# Designing a nanobody against a bacterial HPr family phosphocarrier protein

The target is a bacterial HPr family phosphocarrier protein: MQTITYKITDPRGIHARPAGQLVKLISGYKSSCKMGKADQLIDGKRLLLVMKLAIQQGEEMVLQFDGPDEVEAAEAAKQFLQANL

The starting nanobody, numbered sequentially rather than by an antibody scheme: EVQLVESGGGLVEAGGSLRLSCVASGLLLELVDVAWFRQVPGQEREFVSHINQRGGSKYYADSVKGRFTISRDNAKNAMYLQMNELKPDDTAVYYCAAIEPGVPNPGVPSEDNFWGQGTQVTVSS

This is the structural model for those sequences.
Amino acid sequence: MQTITYKITDPRGIHARPAGQLVKLISGYKSSCKMGKADQLIDGKRLLLVMKLAIQQGEEMVLQFDGPDEVEAAEAAKQFLQANL
Amino acid sequence: EVQLVESGGGLVEAGGSLRLSCVASGLLLELVDVAWFRQVPGQEREFVSHINQRGGSKYYADSVKGRFTISRDNAKNAMYLQMNELKPDDTAVYYCAAIEPGVPNPGVPSEDNFWGQGTQVTVSS
């Protein structure tokens, strides 16, 4: 299992286009993904659940990847977050 | 923040027509299933129509088939409901909804959906 913690920097937090792109990216991997705040993780492949997290600028988000390509998935998500959020 | 805003409701005589609009912000409607539901006070929200995200297939409740047409305009981030041959039984608040694609029963209201505030449609006899 690979775990990422990322502090959102975008003033709008997690919002429509980057959220959709992130979910699409994650959905391309075989590994499962859970994401959210540390005590409430949701399925990171479900766009509407991701949008309902409502994670704001300055808040930390946890992502957990578990599966055969978990290392690749975690690295791709980390790079996406750093570039877009 | 995600917002869905309905418009186009109003008072119309039986047999008349109305066109409802739903414009989204904070969410791209092209990425999700979209639907119309309606609600009479004191009752559960009732399924009206749905567009599947993948393939764009359209579904209608039996009570509205042949009279209502759902459509989507991704460039405007909007969806529409053309309502023809309106009947007094069509009187309700109409809600647009964004629904996770691939769910097994998109015609059942869910708290996981995003919902608009609703627009009143009143059909007089």

All structures and outcomes here are computed, and none has been checked by experiment.

## Step 1: L27Y+N113S

The starting design is our first baseline. Its L27, in CDR1, rests against the target's L48, while N113, in CDR3, makes a backbone hydrogen bond to the target's K52. This step replaces them with tyrosine and serine.

The predicted effect is negative, and the baseline stays. The variant has no reliable binding pose, so its contacts cannot be read. Tyrosine may be too bulky for the space beside target L48, but the serine could also be responsible.

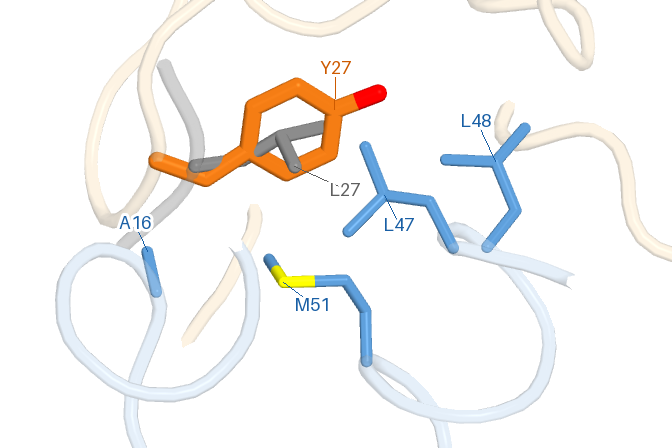
L27Y near target A16, L47, L48 and M51, with the old side chain in gray, the new one in orange and the target's residues in blue. These views use one predicted model apiece and draw its polar contacts as dashes; the text goes by what most predictions agree on, which may be fewer bonds.

## Step 2: L27W+E100Q

Binder L27 now becomes tryptophan, and E100 in CDR3 becomes glutamine. The glutamate lies against target R46 and L48 and forms hydrogen bonds to the backbone of L47 and L48.

The pair is predicted to destabilize the complex and is dropped. Again, no dependable pose emerges. Glutamine keeps the shape of glutamate but loses its negative charge beside an arginine, while tryptophan adds considerable bulk. Either could account for the loss.

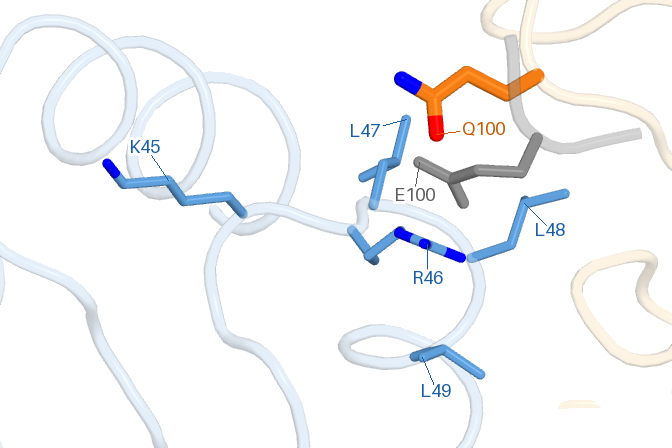
E100Q beside target K45, R46, L47, L48 and L49.

## Step 3: G26Q

G26, in the binder's CDR1, only grazes target A16 and M51. Glutamine gives this position a long, polar side chain.

The predicted effect is neutral, so the baseline is unchanged. Q26 makes the same faint contacts as the glycine, which suggests a position at the rim of the interface with room to spare.

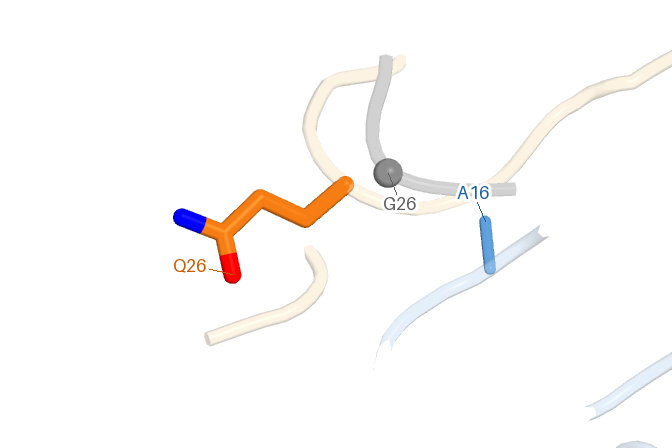
G26Q with target A16.

## Step 4: L28M+D112F

Binder L28, in CDR1, brushes target A16. D112, in CDR3, forms a salt bridge with target R46 and leans on L49. They become methionine and phenylalanine, respectively.

This variant is inferior by the score and is set aside. Its placement on the target is uncertain. Phenylalanine cannot make the salt bridge, which is a plausible cause, although the methionine's effect cannot be separated out.

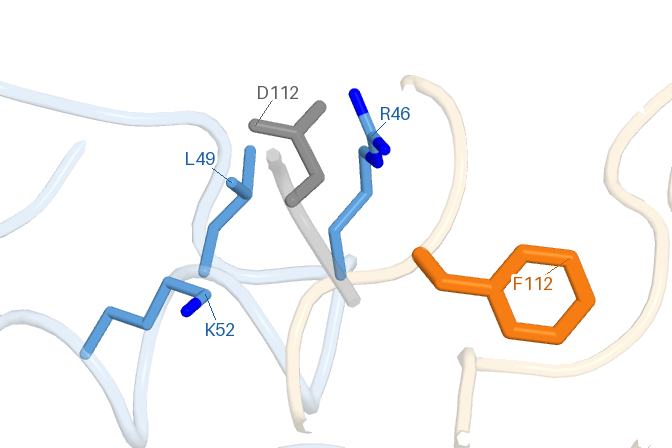
D112F near target R46, L49 and K52, with the variant laid onto the baseline's pose.

## Step 5: L27I+E100D

Binder L27, against target L48, becomes its isomer isoleucine. Binder E100, which meets target R46 and L48 and the backbone of L47 and L48, becomes aspartate, the same acid on a shorter stem.

Together they are predicted to stabilize the complex, and both enter the baseline. D100 keeps the glutamate's contacts and adds a salt bridge to target R46, while I27 has only light contact with target A16 and L48. The shorter acid may hold its carboxylate where it can engage both the arginine and the backbone. That is an appealing explanation, but neither replacement is tested alone.

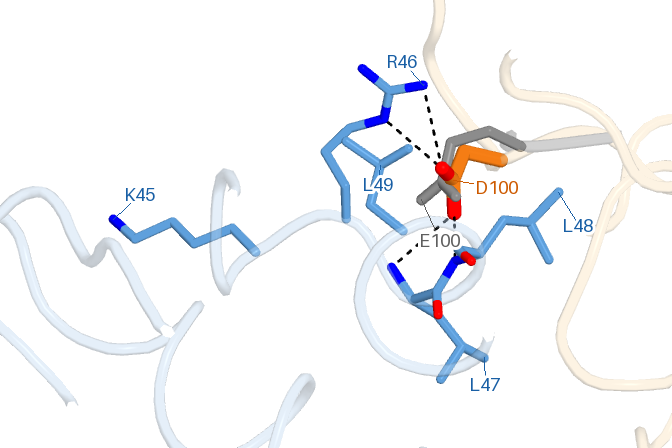
E100D among target K45, R46, L47, L48 and L49.

## Step 6: V32Y

In the new baseline, V32 of CDR1 sits just within reach of target L47 and L48. Tyrosine puts a large aromatic ring in its place.

The predicted effect is strongly negative, and valine stays. The variant cannot be placed on the target with confidence. The ring probably crowds the target's leucines or the binder's own loops: a light contact does not always mean there is space to fill.

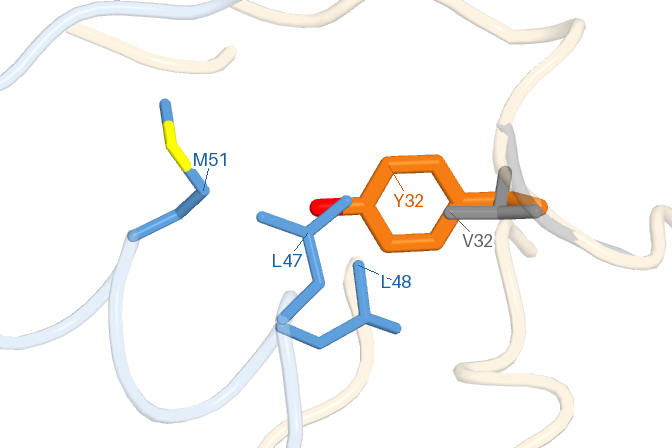
V32Y near target L47, L48 and M51, with the variant laid onto the baseline's pose.

## Step 7: F114D

F114, in the binder's CDR3, lies across target L48, M51 and K52. This step exchanges it for aspartate.

By the score, the result is far inferior, and it is discarded. No trustworthy pose remains. An acid near target K52 might look attractive, but aspartate offers little nonpolar surface to L48 and M51, and burying its charge against them is probably costly.

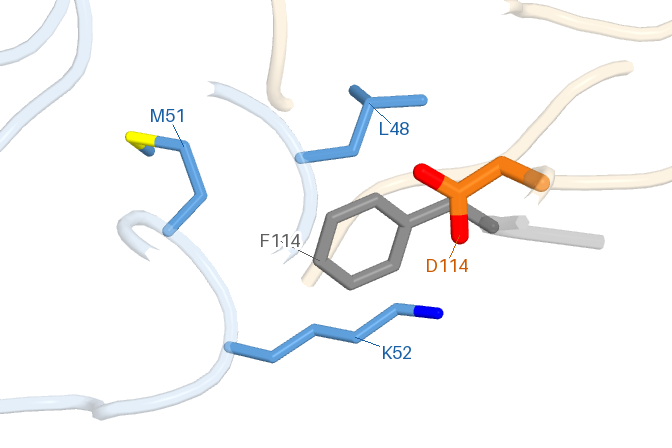
F114D beside target L48, M51 and K52.

## Step 8: D100R+N113Y

Arginine replaces binder D100, with its salt bridge to target R46 and its hydrogen bonds to the L47 and L48 backbone. Tyrosine replaces binder N113, whose backbone bonds to target K52.

The combination is predicted to destabilize the complex severely, so neither is kept. The binding pose is unresolved. Arginine would put a positive charge beside target R46 and cannot accept hydrogen bonds as a carboxylate does. That makes it the likelier cause, though the tyrosine may contribute.

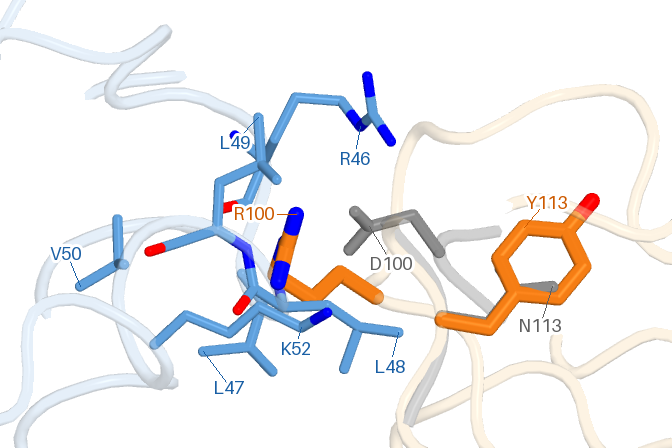
D100R+N113Y near target R46, L47, L48, L49, V50 and K52, with the variant laid onto the baseline's pose.

## Step 9: L31F

Binder L31, in CDR1, is in contact with target L47. Phenylalanine keeps the position hydrophobic but makes it larger and flatter.

Here the predicted effect is positive, and F31 joins the baseline. The ring still meets target L47 and also reaches G20 and Q21 on a target helix. Because glycine has no side chain, it leaves a shallow opening on the helix surface, which a flat ring seems well suited to cover.

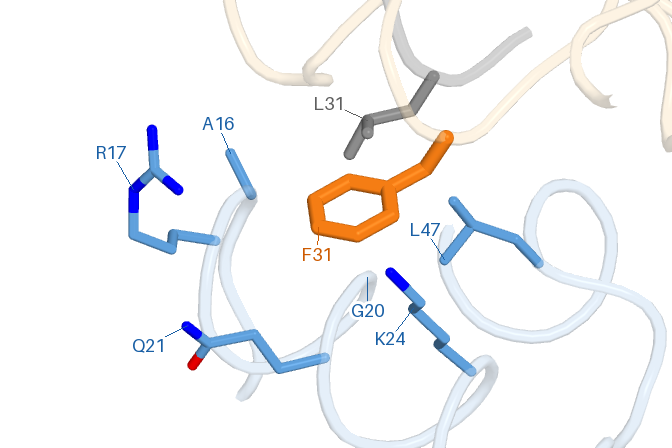
L31F with target A16, R17, G20, Q21, K24 and L47.

## Step 10: G26Q+F114K

Glutamine again replaces binder G26, which skims target A16 and M51. This time it comes with lysine in place of binder F114, the ring against target L48, M51 and K52.

The variant is superior by the score, and both replacements are carried forward. Q26 remains peripheral, and K114 keeps only the contact with target L48. Elsewhere, binder E111 and D112 lose backbone hydrogen bonds to target K52, and D112 loses its contact with L49.

These losses do not explain a gain. G26Q was neutral alone, which hints at the lysine, but that was on an earlier baseline. Lysine's long hydrocarbon stem may let it lie against target L48 with its charge in solvent, something the short aspartate of step 7 could not do.

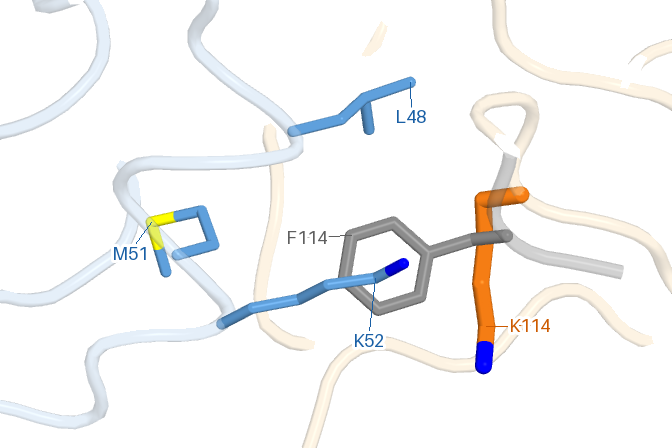
F114K next to target L48, M51 and K52.

## Step 11: P101V

P101 follows D100 in the binder's CDR3 and has no persistent contact with the target. It becomes valine.

This replacement is predicted to stabilize the complex and becomes part of the baseline. V101 makes no lasting contact either, so any benefit is presumably indirect. Removing proline's backbone constraint may help the loop position the neighboring aspartate.

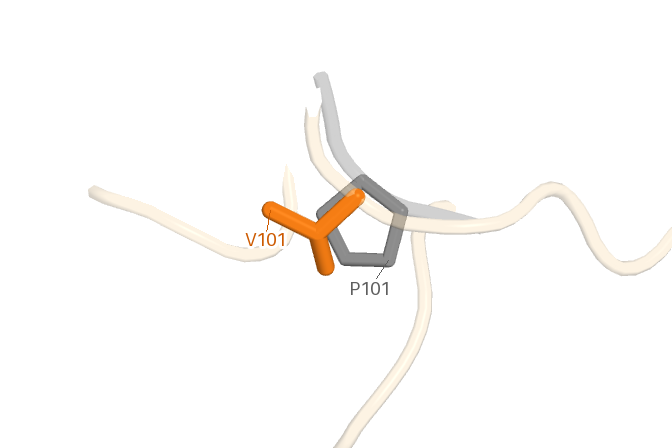
P101V, with no target residue close enough to be drawn.

## Step 12: L28K

By now, binder L28 sits firmly against target A16 and R17. Lysine offers a longer side chain with a positive tip.

The predicted effect is negative, and leucine is retained. K28 reaches the same residues but brings its charge close to target R17. Repulsion between the two is the likely penalty.

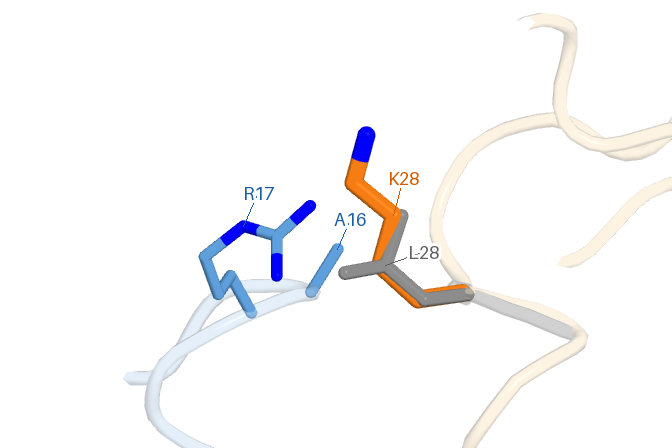
L28K beside target A16 and R17.

## Step 13: P104G

Another CDR3 proline, P104, has no regular partner on the target. Glycine would make the loop more flexible at this point.

By the score the two designs are about level, so the baseline stands. G104 also stays clear of the target. Binder I27 gains contact with target L48, and binder V103 with target R46, but these additions bring no clear predicted benefit.

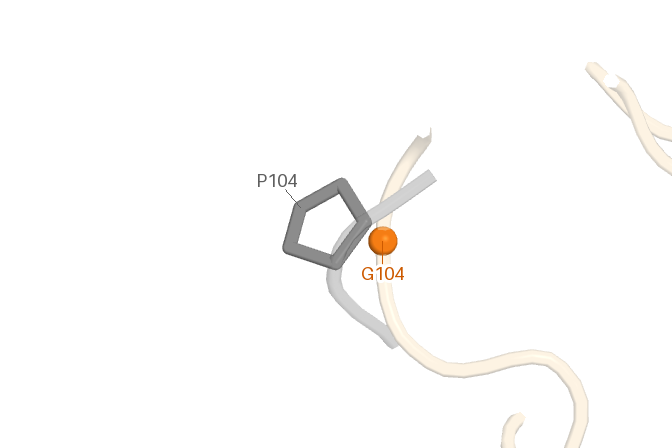
P104G, with no target residue near enough to appear.

## Step 14: G107W

Binder G107, further along CDR3, also lacks a consistent target contact. Tryptophan takes it from the smallest residue to the largest.

The predicted stability of the complex is essentially unchanged, and the replacement is not adopted. W107 finds no stable partner on the target, suggesting that this part of the loop lies outside the binding surface.

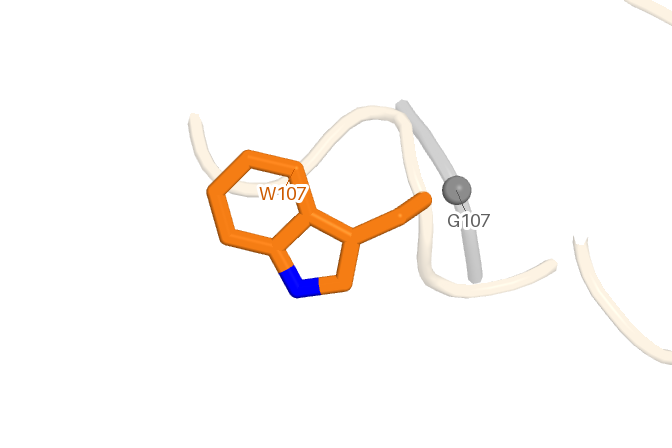
G107W, without any target residue in drawing range.

## Step 15: F31L+N113D

Binder F31, which now covers target G20, Q21 and K24, reverts to leucine. Binder N113, in slight contact with target L48, becomes aspartate.

The result is far inferior by the score, and both are rejected. L31 meets target G20, K24 and L47, while D113 still only grazes L48. Binder E30 switches its salt bridge from target R17 to K24, and binder L28 loses A16 and R17. Binder D112 gains contact with target L49 and a salt bridge to K52.

CDR1 appears to slip from its place on the helix, and the new contacts do not compensate. This agrees with the preference for phenylalanine in step 9, though D113 may share the blame.

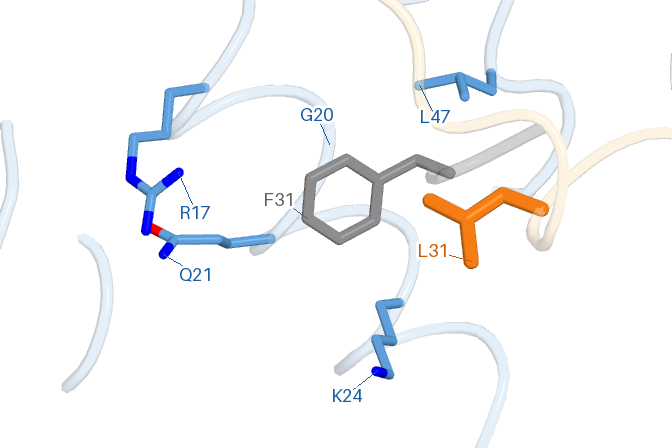
F31L with target R17, G20, Q21, K24 and L47.

## Step 16: D100T

Threonine replaces binder D100, the partner of target R46 and of the L47 and L48 backbone. It is similarly small and polar, but uncharged.

On its own, this change is predicted to destabilize the complex sharply, and D100 stays. The variant has no well-defined pose. A hydroxyl probably cannot stand in for a carboxylate that makes both a salt bridge and backbone hydrogen bonds. The glutamine and arginine variants fit this reading, although each carried a second replacement.

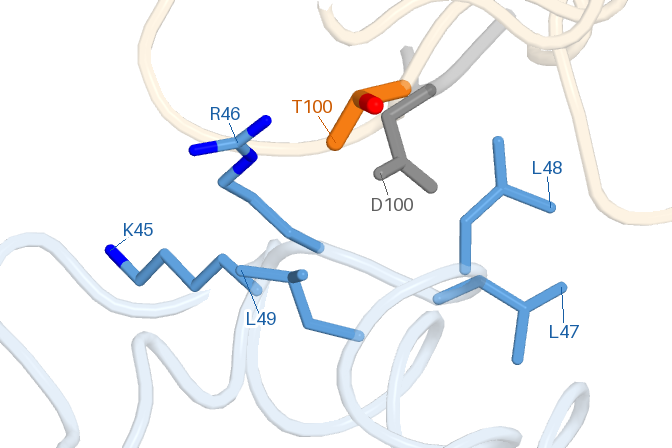
D100T near target K45, R46, L47, L48 and L49.

## Step 17: L28P

Binder L28, against target A16 and R17, becomes proline, which is nonpolar but restricts the backbone.

A large negative effect is predicted, so the baseline holds. P28 still contacts both residues. Binder F31 gains contact with target L47 and binder V103 with R46, while the framework's V2 loses target M51. The contacts alone do not explain so large a drop, but proline may distort CDR1 and shift how the nanobody sits.

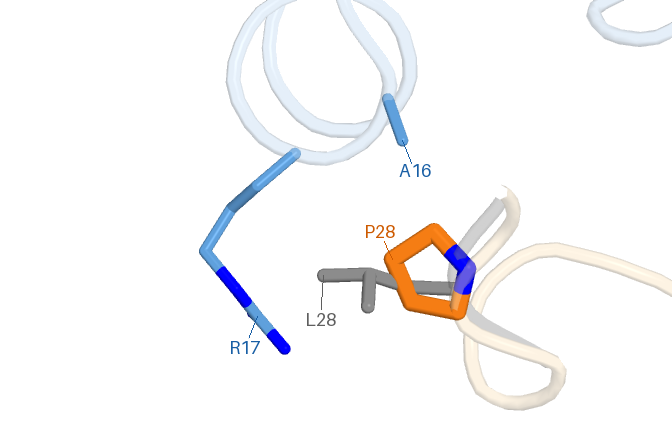
L28P beside target A16 and R17.

## The final design

The best design is the baseline from step 11, carrying G26Q+L27I+L31F+E100D+P101V+F114K. It is far superior to the start by the score, and its interface is predicted with confidence.

Its sequence is: EVQLVESGGGLVEAGGSLRLSCVASQILLEFVDVAWFRQVPGQEREFVSHINQRGGSKYYADSVKGRFTISRDNAKNAMYLQMNELKPDDTAVYYCAAIDVGVPNPGVPSEDNKWGQGTQVTVSS

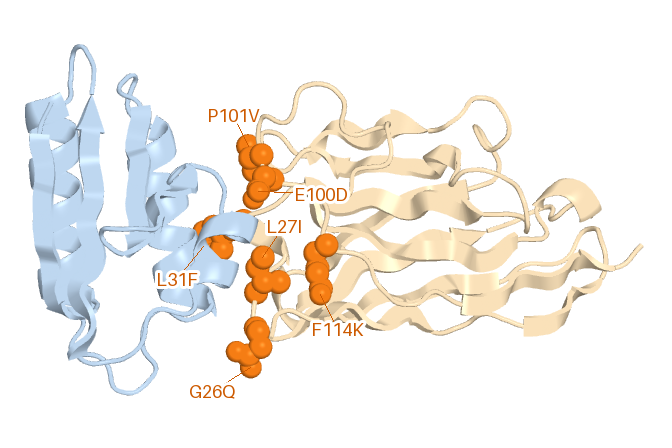
The final complex, with the target in pale blue, the binder in pale orange and the side chains that differ from the start as orange spheres.

## What this target wants from a binder

Above all, the predictions favor an acid at binder position 100. Aspartate there pairs with R46 in a target loop and bonds to the backbone of L47 and L48, and every variant without an acid at this position fares worse. Binder D112 also forms a salt bridge to R46, though its importance is not isolated.

Along the target helix from A16 to K24, the favored arrangement is binder L28 against A16 and R17, E30 paired with R17, and an aromatic F31 over G20, Q21 and K24. The target's hydrophobic patch is met by nonpolar surface: binder I27 on L47, the framework's V2 on M51, and K114, presumably through its stem, on L48. Away from the target, valine is favored over proline at binder position 101, while the replacements tried at 104 and 107 make little difference.

The predictions argue against lysine or proline at binder position 28, tyrosine at 32 and aspartate at 114. Large aromatics at 27 are also suspect, although they appear only alongside other replacements.